The surface that the nanobody covered on its target, a mobile element protein from Methanosarcina siliciae, spanned strands, part of a helix and loops that included the C-terminal tail. Every structure and binding outcome described here came from computation, not experiment.

Target sequence: MVDGDRKNDLGYIFTSIDCTGRHVALKRGTFAEKILKKYRELTAELIKEGIEFAHIVARDPEDSRRRSYYRIIINPVEGRTDFTNIKVVVEETKDEYDEIVTAHLVRHLKTEKSEGGILYDAGFAGKS

Starting nanobody: QVQLQESGGGSVQAGGSLKLSCAASGRTFGIAEMGWFRQAPGQDREFVATILRNGRAQYADSVKGRFTISRDNAKNTGYLQMNSLKPEDTAVYYCAALRILDSRGLEYEPYWGQGTQVTVSS

Predicted starting complex, target first:
């Protein structure tokens, strides 16, 4: 029984299975040093929702090991009821978990040209 | 434009069950996510549950284990099965839908229903 030997002991905020069935992790250092320093309104829960309930997953146009998860969310700023978008960038690794490398809020879902384009689409499947 | 019509609300005793429906009509292609929110008098609208087209669902902590969200994509209809109802579940329940028009992410449209009353008596 390994219930006390979790990936949290290796410095992960969370590990999860994303919307495409891949194993993904968020490291404490990445969250604290890269994400929160720039985007204090982002929580680990919003980032996890971004990969588990993404509306679109797209290939990174400049790094073939990376993919971006886009999810339309209610604006996390207190008092706001408008919509915004979370973008979560994941890099494929040779380890047990692919790694979240950054996350931020963006005004538009961005699926600009990249070879191979869209990897996953939660709401558009009726056209394919 | 999409119209959302809720049904299935009403009055029940504590411990009872209700099933809400939300039928979408009009230009219903591209409904990526359907969900339920509720609002009690004097309170802000509160998230209850949401479901993606592929069946992945998320729930507010206050309803986990008691409520089940589902959708029938062929009928463009979402459902909320509410079991073990409590007086604090009393609210107007609003259906919401998010339509994404273009996979390139250029356009999306949120829609709200008009609401259906759920009243749970002690």
């Amino acid at each position: 029984m390994v219930d006390g030997d979790r990936k949290n002991d290796l410095g992960y905020i969370f590990t999860s299975i994303d919307c495409t069935g891949r194993h993904v992790a968020l490291k404490r250092g990445t969250f604290a040093e890269k994400i929160l320093k720039k985007y204090r309104e982002l929580t680990a829960e919003l980032i996890k929702e971004g990969i588990e309930f993404a509306h679109i997953v797209a290939r990174d146009p400049e790094d073939s090991r990376r993919r971006s998860y886009y999810r339309i969310i209610i604006n996390p700023v207190e008092g706001r009821t408008d919509f915004t978008n979370i973008k979560v960038v994941v890099e494929e690794t040779k380890d047990e978990y692919d790694e979240i490398v950054t996350a931020h809020l963006v005004r538009h879902l961005k699926t600009e040209k990249s070879e191979g384009g869209i990897l996953y689409d939660a709401g558009f499947a009726g056209k394919s | 434009q999409v119209q959302l019509q809720e049904s299935g609300g009403g009055s029940v005793q504590a411990g009872g069950s209700l099933k809400l429906s939300c039928a979408a009509s009009g230009r219903t292609f591209g409904i990526a996510e359907m969900g339920w929110f509720r609002q009690a008098p004097g309170q802000d609208r509160e998230f209850v549950a949401t479901i993606l087209r592929n069946g992945r669902a998320q729930y507010a902590d206050s309803v986990k284990g008691r409520f089940t969200i589902s959708r029938d994509n062929a009928k463009n209809t979402g459902y909320l099965q509410m079991n073990s109802l409590k007086p604090e579940d009393t609210a107007v329940y609003y259906c919401a839908a998010l339509r994404i028009l273009d996979s390139r992410g250029l356009e999306y449209e949120p829609y709200w229903g008009q609401g259906t009353q759920v009243t749970v008596s002690s």

Positions are numbered sequentially along each chain, without an antibody numbering scheme. At the start, the binder's CDR1 reached the target's H55, R71 and K127. CDR2 lay against the target's E49, E52, F53 and G123, and CDR3 against its H55, I72, F83 and F124. Each step made replacements in the baseline, the best binder so far.

The first step replaced Q with Y at position 58, I with Y at 100 and R with S at 104. Against the target, this variant showed a large predicted loss in affinity. Binder Q58 had hydrogen-bonded to target E49, and binder I100 had rested on target F124, while position 104 had no lasting contact. The tyrosines may have been too bulky, but the variant could not be placed reliably enough to tell.

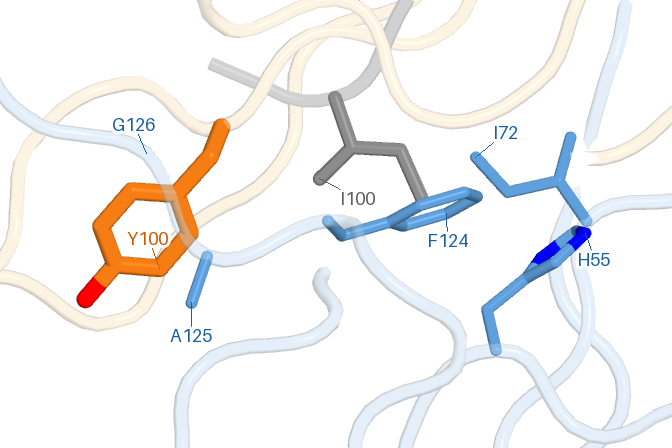
I to Y at position 100 near target H55, I72 and F124, with the old side chain gray, the new one orange and target residues blue. These views use one predicted model apiece and draw its polar contacts as dashes; some don't hold up in repeat predictions, and the text doesn't count them.

Next came G to T at position 105, in CDR3: a better binder, by prediction. The glycine had only grazed target L109, and the threonine made no consistent contact. Elsewhere, binder R53 gained target F124 and A125 and binder I100 gained target I56, while binder P110 left target F83. Threonine restricts the backbone more than glycine, so it may have acted through the shape of the loop. This variant became the baseline.

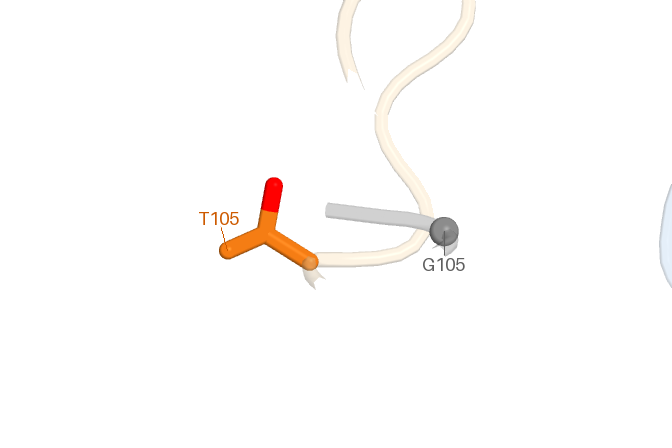
G to T at position 105, with the old binder laid onto the new pose and no target residue close enough to draw.

With A to M at position 32, R to N at 56 and S to F at 103, predicted recognition of the target was far poorer than in the baseline. Binder A32 had sat against target A122, binder R56 had hydrogen-bonded to the target backbone, and binder S103 to target D121. Enlarging small residues and removing polar bonds could each have been costly, but no dependable pose emerged.

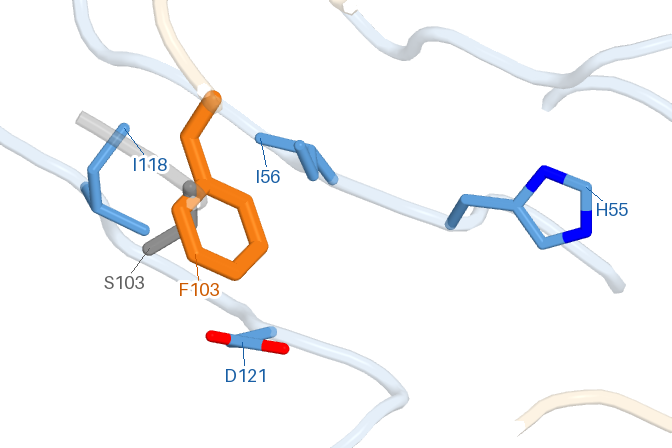
S to F at position 103, laid onto the earlier pose, with target H55, I56, I118 and D121.

After I to M at position 100 and L to P at 106, the modelled interface was plausibly much less stable. Both original CDR3 residues had touched target I56, and the leucine had also reached target Y70 and L109. The variant's placement was uncertain. Proline, which constrains the backbone and lacks leucine's reach, was a reasonable but unproven suspect.

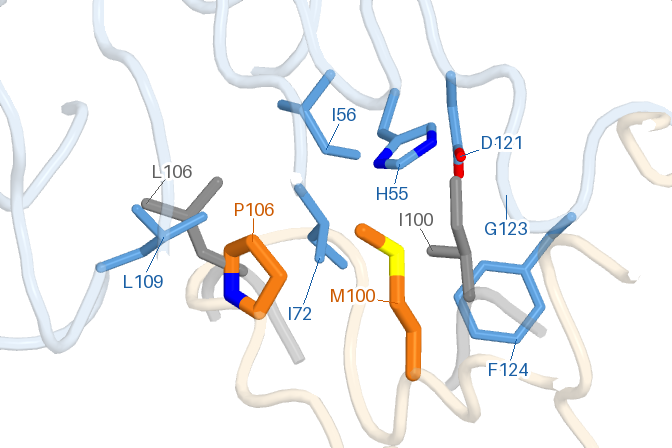
I to M at position 100 and L to P at 106, with target H55, I56, I72, L109 and F124.

For R to V at position 53, Q to N at 58 and Y to R at 108, predicted binding was far lower. The old side chains had engaged the target's tail, its E49, and its hydrophobic I72 and L109, respectively. Two became shorter and the third became charged. With no credible pose, their effects could not be separated.

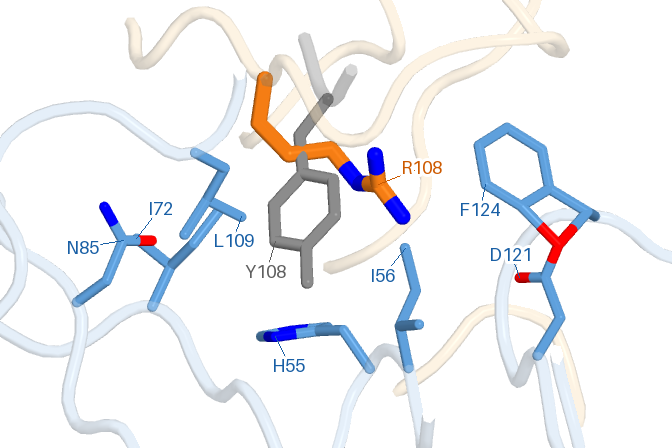
Y to R at position 108, with target I56, I72, N85 and L109.

The variant with L to F at position 52, in CDR2, showed a computed loss in affinity. The ring kept leucine's contact with target F53 and added target H55 and A122. However, binder A32 lost target A122, and binder R53 lost target G123 and F124. The larger side chain apparently made its contacts at its neighbors' expense.

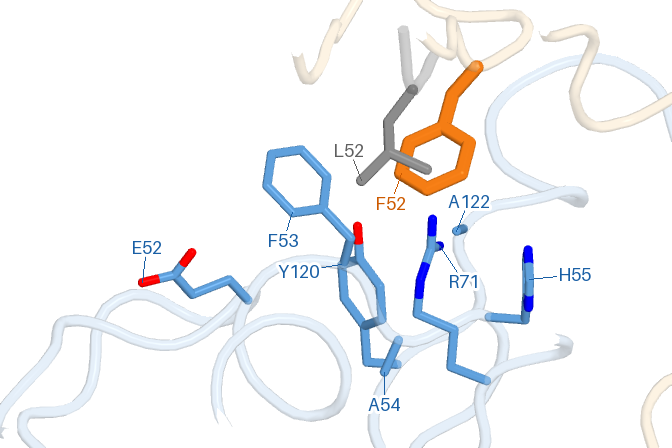
L to F at position 52, with target F53, H55, R71 and A122.

The following step combined Q to R at position 58, D to I at 102 and R to G at 104, giving a binder predicted to be better. Binder R58 formed a salt bridge with target E49 in place of a hydrogen bond, despite lying near the like charge of target R71. Binder I102 settled against the hydrophobic target residues I56, I118 and F124, where aspartate had held nothing steadily. Position 104 moved its backbone hydrogen bond from target S114 to T111.

The pose shifted too, and binder N54 gained a backbone hydrogen bond with target A122. No replacement could be credited alone, and all three entered the baseline.

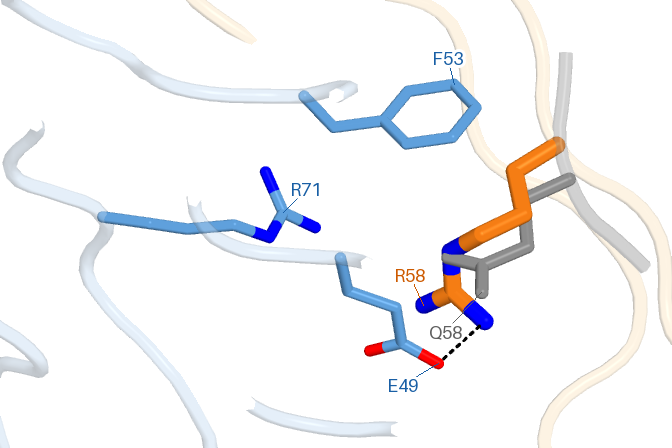
Q to R at position 58, with target E49, F53 and R71.

In the variant with I to V at position 102 and Y to D at 108, predicted recognition was poorer. The shorter valine lost isoleucine's hydrophobic contacts. The aspartate scarcely reached target I72 and F83, which the tyrosine had covered while hydrogen-bonding to the backbone of F83. A small charged group probably suited that nonpolar patch badly, though the pose also moved.

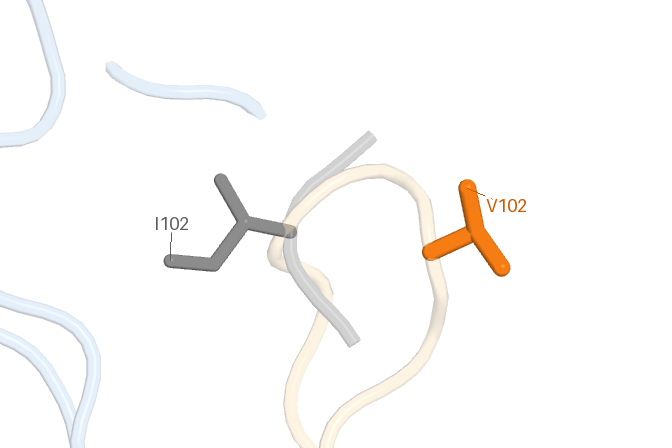
I to V at position 102, with the old binder laid onto the new pose and no target residue close enough to draw.

After F to H at position 29, A to Y at 32 and R to V at 53, the modelled interface was plausibly less stable. Binder H29 lost phenylalanine's contacts with target K127 and S128. Binder Y32 met target H55, A122 and G123 instead of F124. Binder V53 only brushed the tail, without arginine's hydrogen bond to the backbone of target G123. Together, the replacements seemed to loosen the hold on that tail.

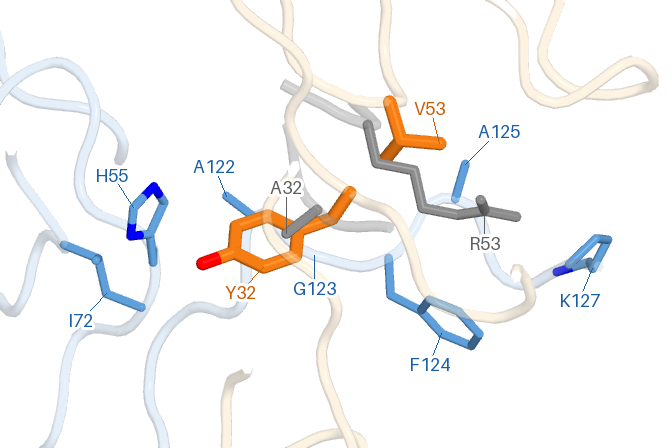
R to V at position 53 and A to Y at 32, with target H55, A122, G123, F124 and K127.

For F to I at position 29 and L to Q at 52, predicted binding was about steady. Binder I29 touched target F124 instead of the last residues of the tail. Binder Q52 stayed against target F53 and added a hydrogen bond to its backbone, while binder N54 lost target A122 as the pose shifted. Gains and losses seemingly balanced, and the baseline was kept.

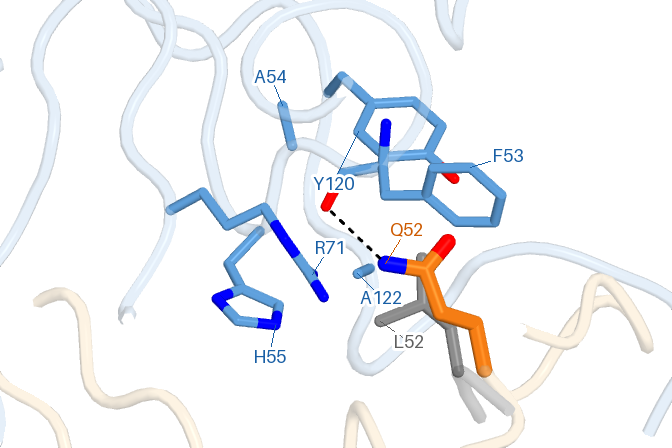
L to Q at position 52, with target F53, A54, H55 and A122.

The variant with R to I at position 53 alone showed a predicted loss in affinity. Arginine had lain along target G123, F124 and K127 and hydrogen-bonded to the backbone of G123. Isoleucine merely skimmed target A122 and G123, and nearby binder residues lost tail contacts. Arginine's reach and hydrogen bonding appeared to outweigh any repulsion from target K127, consistent with both earlier variants carrying valine here.

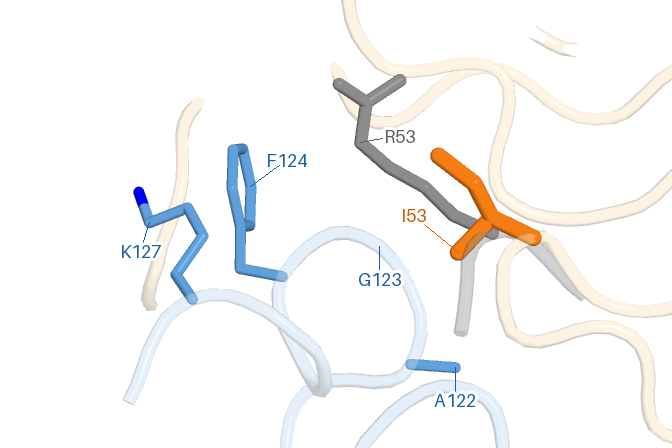
R to I at position 53, with target A122, G123, F124 and K127.

Then came E to K at position 33, in CDR1: a far worse binder, as modelled. The glutamate had hydrogen-bonded to target H55 and formed a salt bridge with target R71. No reliable pose was found with lysine, most likely because it turned that attraction into repulsion.

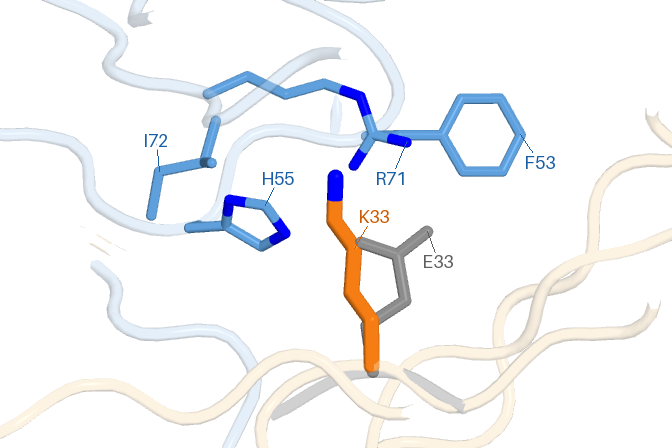
E to K at position 33, laid onto the earlier pose, with target F53, H55, R71 and I72.

With F to S at position 29 and P to I at 110, predicted recognition improved over the baseline. Binder S29 retained target S128 but lost K127. Binder I110 lay against target I74, whereas proline had touched target F83, and binder L98 gained target H55. Better hydrophobic packing by CDR3 was a possible reason, though neither replacement was tested alone. Both were carried forward.

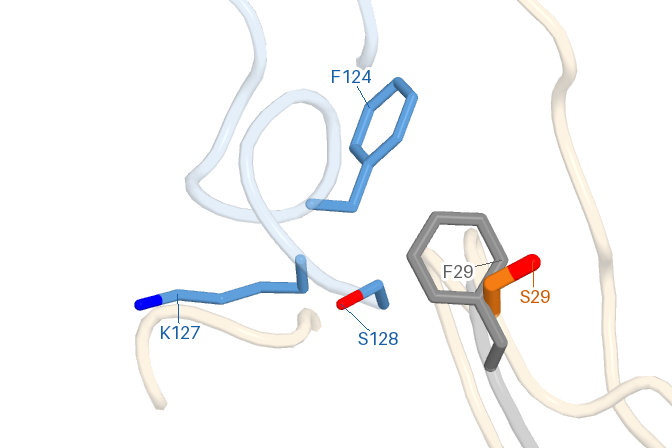
F to S at position 29, with target F124, K127 and S128.

After L to V at position 98, I to M at 100 and G to S at 104, the modelled interface was plausibly as stable as before, and the baseline stayed. Binder V98 kept target I72 but lost H55 and I74. Binder M100 kept target H55 and exchanged I72 and F124 for I56, while position 104 remained marginal. This tolerance of methionine suggested that proline at 106 had been the greater problem in the earlier pairing.

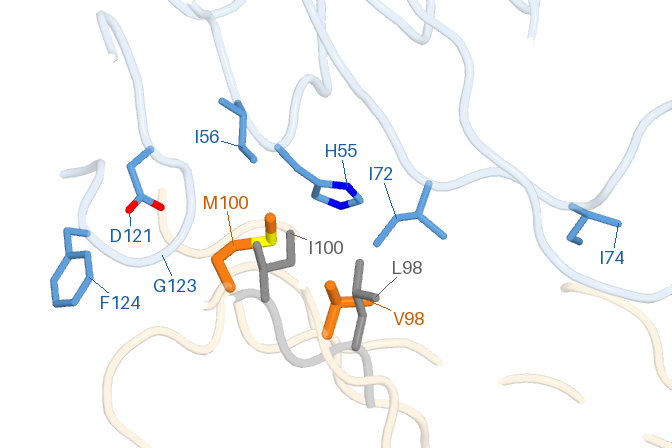
I to M at position 100 and L to V at 98, with target H55, I56, I72, I74 and F124.

For R to L at position 56, A to T at 57 and L to G at 106, predicted binding was lower. Binder L56 still touched target F53 but lacked arginine's hydrogen bond to the backbone of target E52, and position 57 stayed peripheral. Binder G106 gave up leucine's packing on target I56, Y70 and L109 and its backbone bond with target K110. Either loss could have contributed.

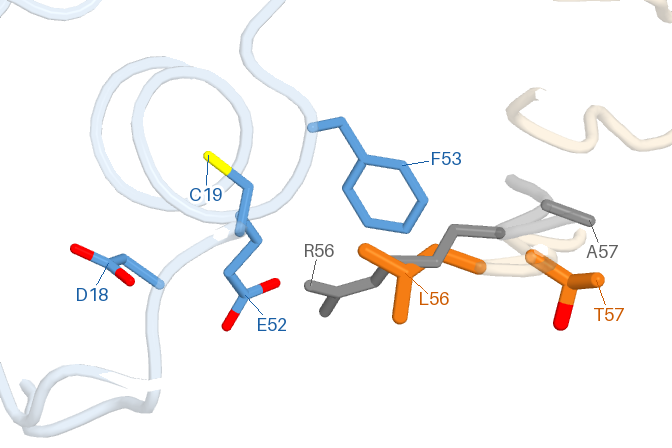
R to L at position 56 and A to T at 57, with target D18, C19, E52 and F53.

The variant with A to F at position 32, L to I at 98 and E to L at 107 showed a large predicted loss in affinity. Binder F32 met target H55 and G123 instead of F124, binder I98 retained only target I72, and binder L107 lost glutamate's contact with target K110. The pose moved, and binder N54 parted from target A122. As with methionine and tyrosine, bulk at position 32 may have crowded the tail.

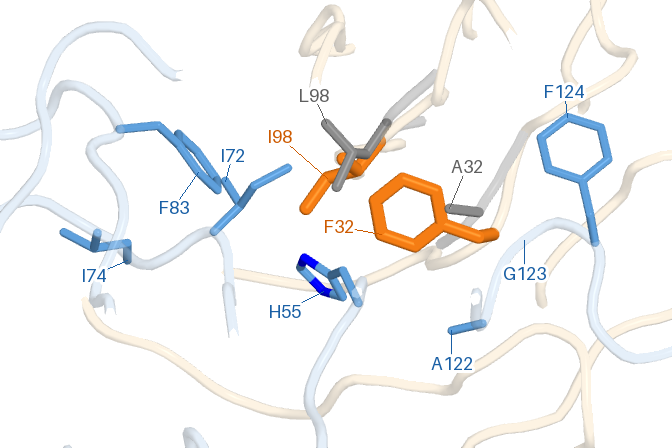
A to F at position 32 and L to I at 98, with target H55, I72, I74, G123 and F124.

Another step made A to N at position 32, I to D at 102 and G to R at 104, with essentially no change in predicted binding. Binder N32 touched the target only lightly, and binder D102 lost target I56 and F124. Binder R104 hydrogen-bonded to target T111 through its backbone, and framework R45 gained a salt bridge with target E78, perhaps compensating. Isoleucine at 102 thus seemed dispensable in this setting. The baseline was retained.

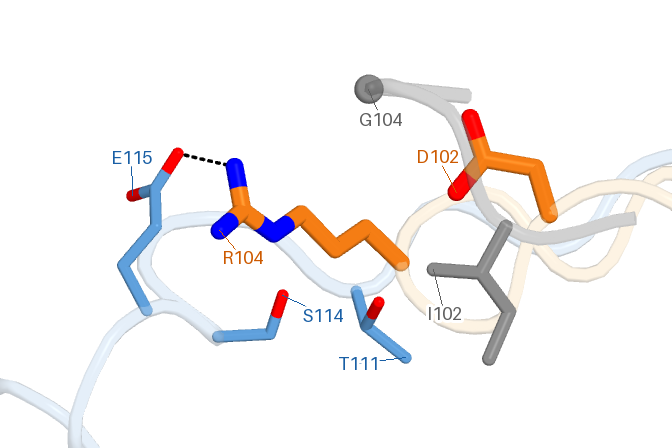
G to R at position 104 and I to D at 102, with the old binder laid onto the new pose, beside target T111, S114 and E115.

The best design overall carried F to S at position 29, Q to R at 58, D to I at 102, R to G at 104, G to T at 105 and P to I at 110. It was predicted to bind far better than the starting nanobody, with a confidently modelled interface.

Final nanobody: QVQLQESGGGSVQAGGSLKLSCAASGRTSGIAEMGWFRQAPGQDREFVATILRNGRARYADSVKGRFTISRDNAKNTGYLQMNSLKPEDTAVYYCAALRILISGTLEYEIYWGQGTQVTVSS

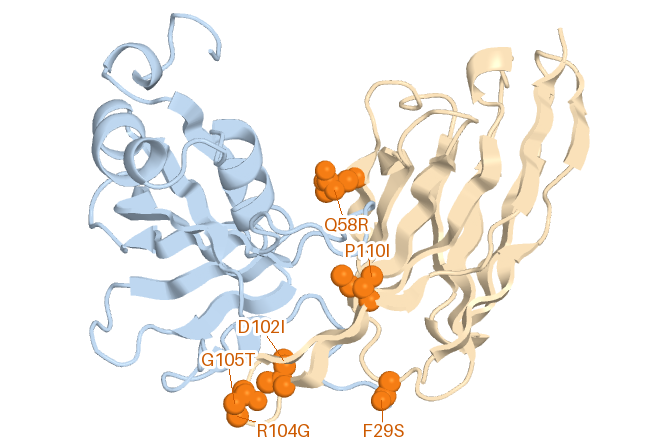
The final complex, with the target pale blue, the binder pale orange and side chains that differ from the start as orange spheres.

For this target, the predictions favored an acidic residue at binder position 33, facing target H55 and R71, and a long hydrogen-bonding arginine at 53, along the target's tail. Single replacements supported both choices, as well as threonine over glycine at 105. Evidence from combined replacements also favored arginines at binder positions 56 and 58, for the target's E52 backbone and E49 side chain.

The target's hydrophobic I56, Y70, I72, I74 and L109 were best served by aliphatic side chains at binder positions 98, 100, 106 and 110 and by tyrosine at 108, with some latitude at 98 and 100. Binder positions 29, 102 and 104 appeared more forgiving. The predictions argued against a positive charge at binder position 33, a branched hydrophobic residue at 53 and an aromatic ring at 52. More tentatively, they disfavored bulk at 32, proline or glycine at 106 and a charge at 108.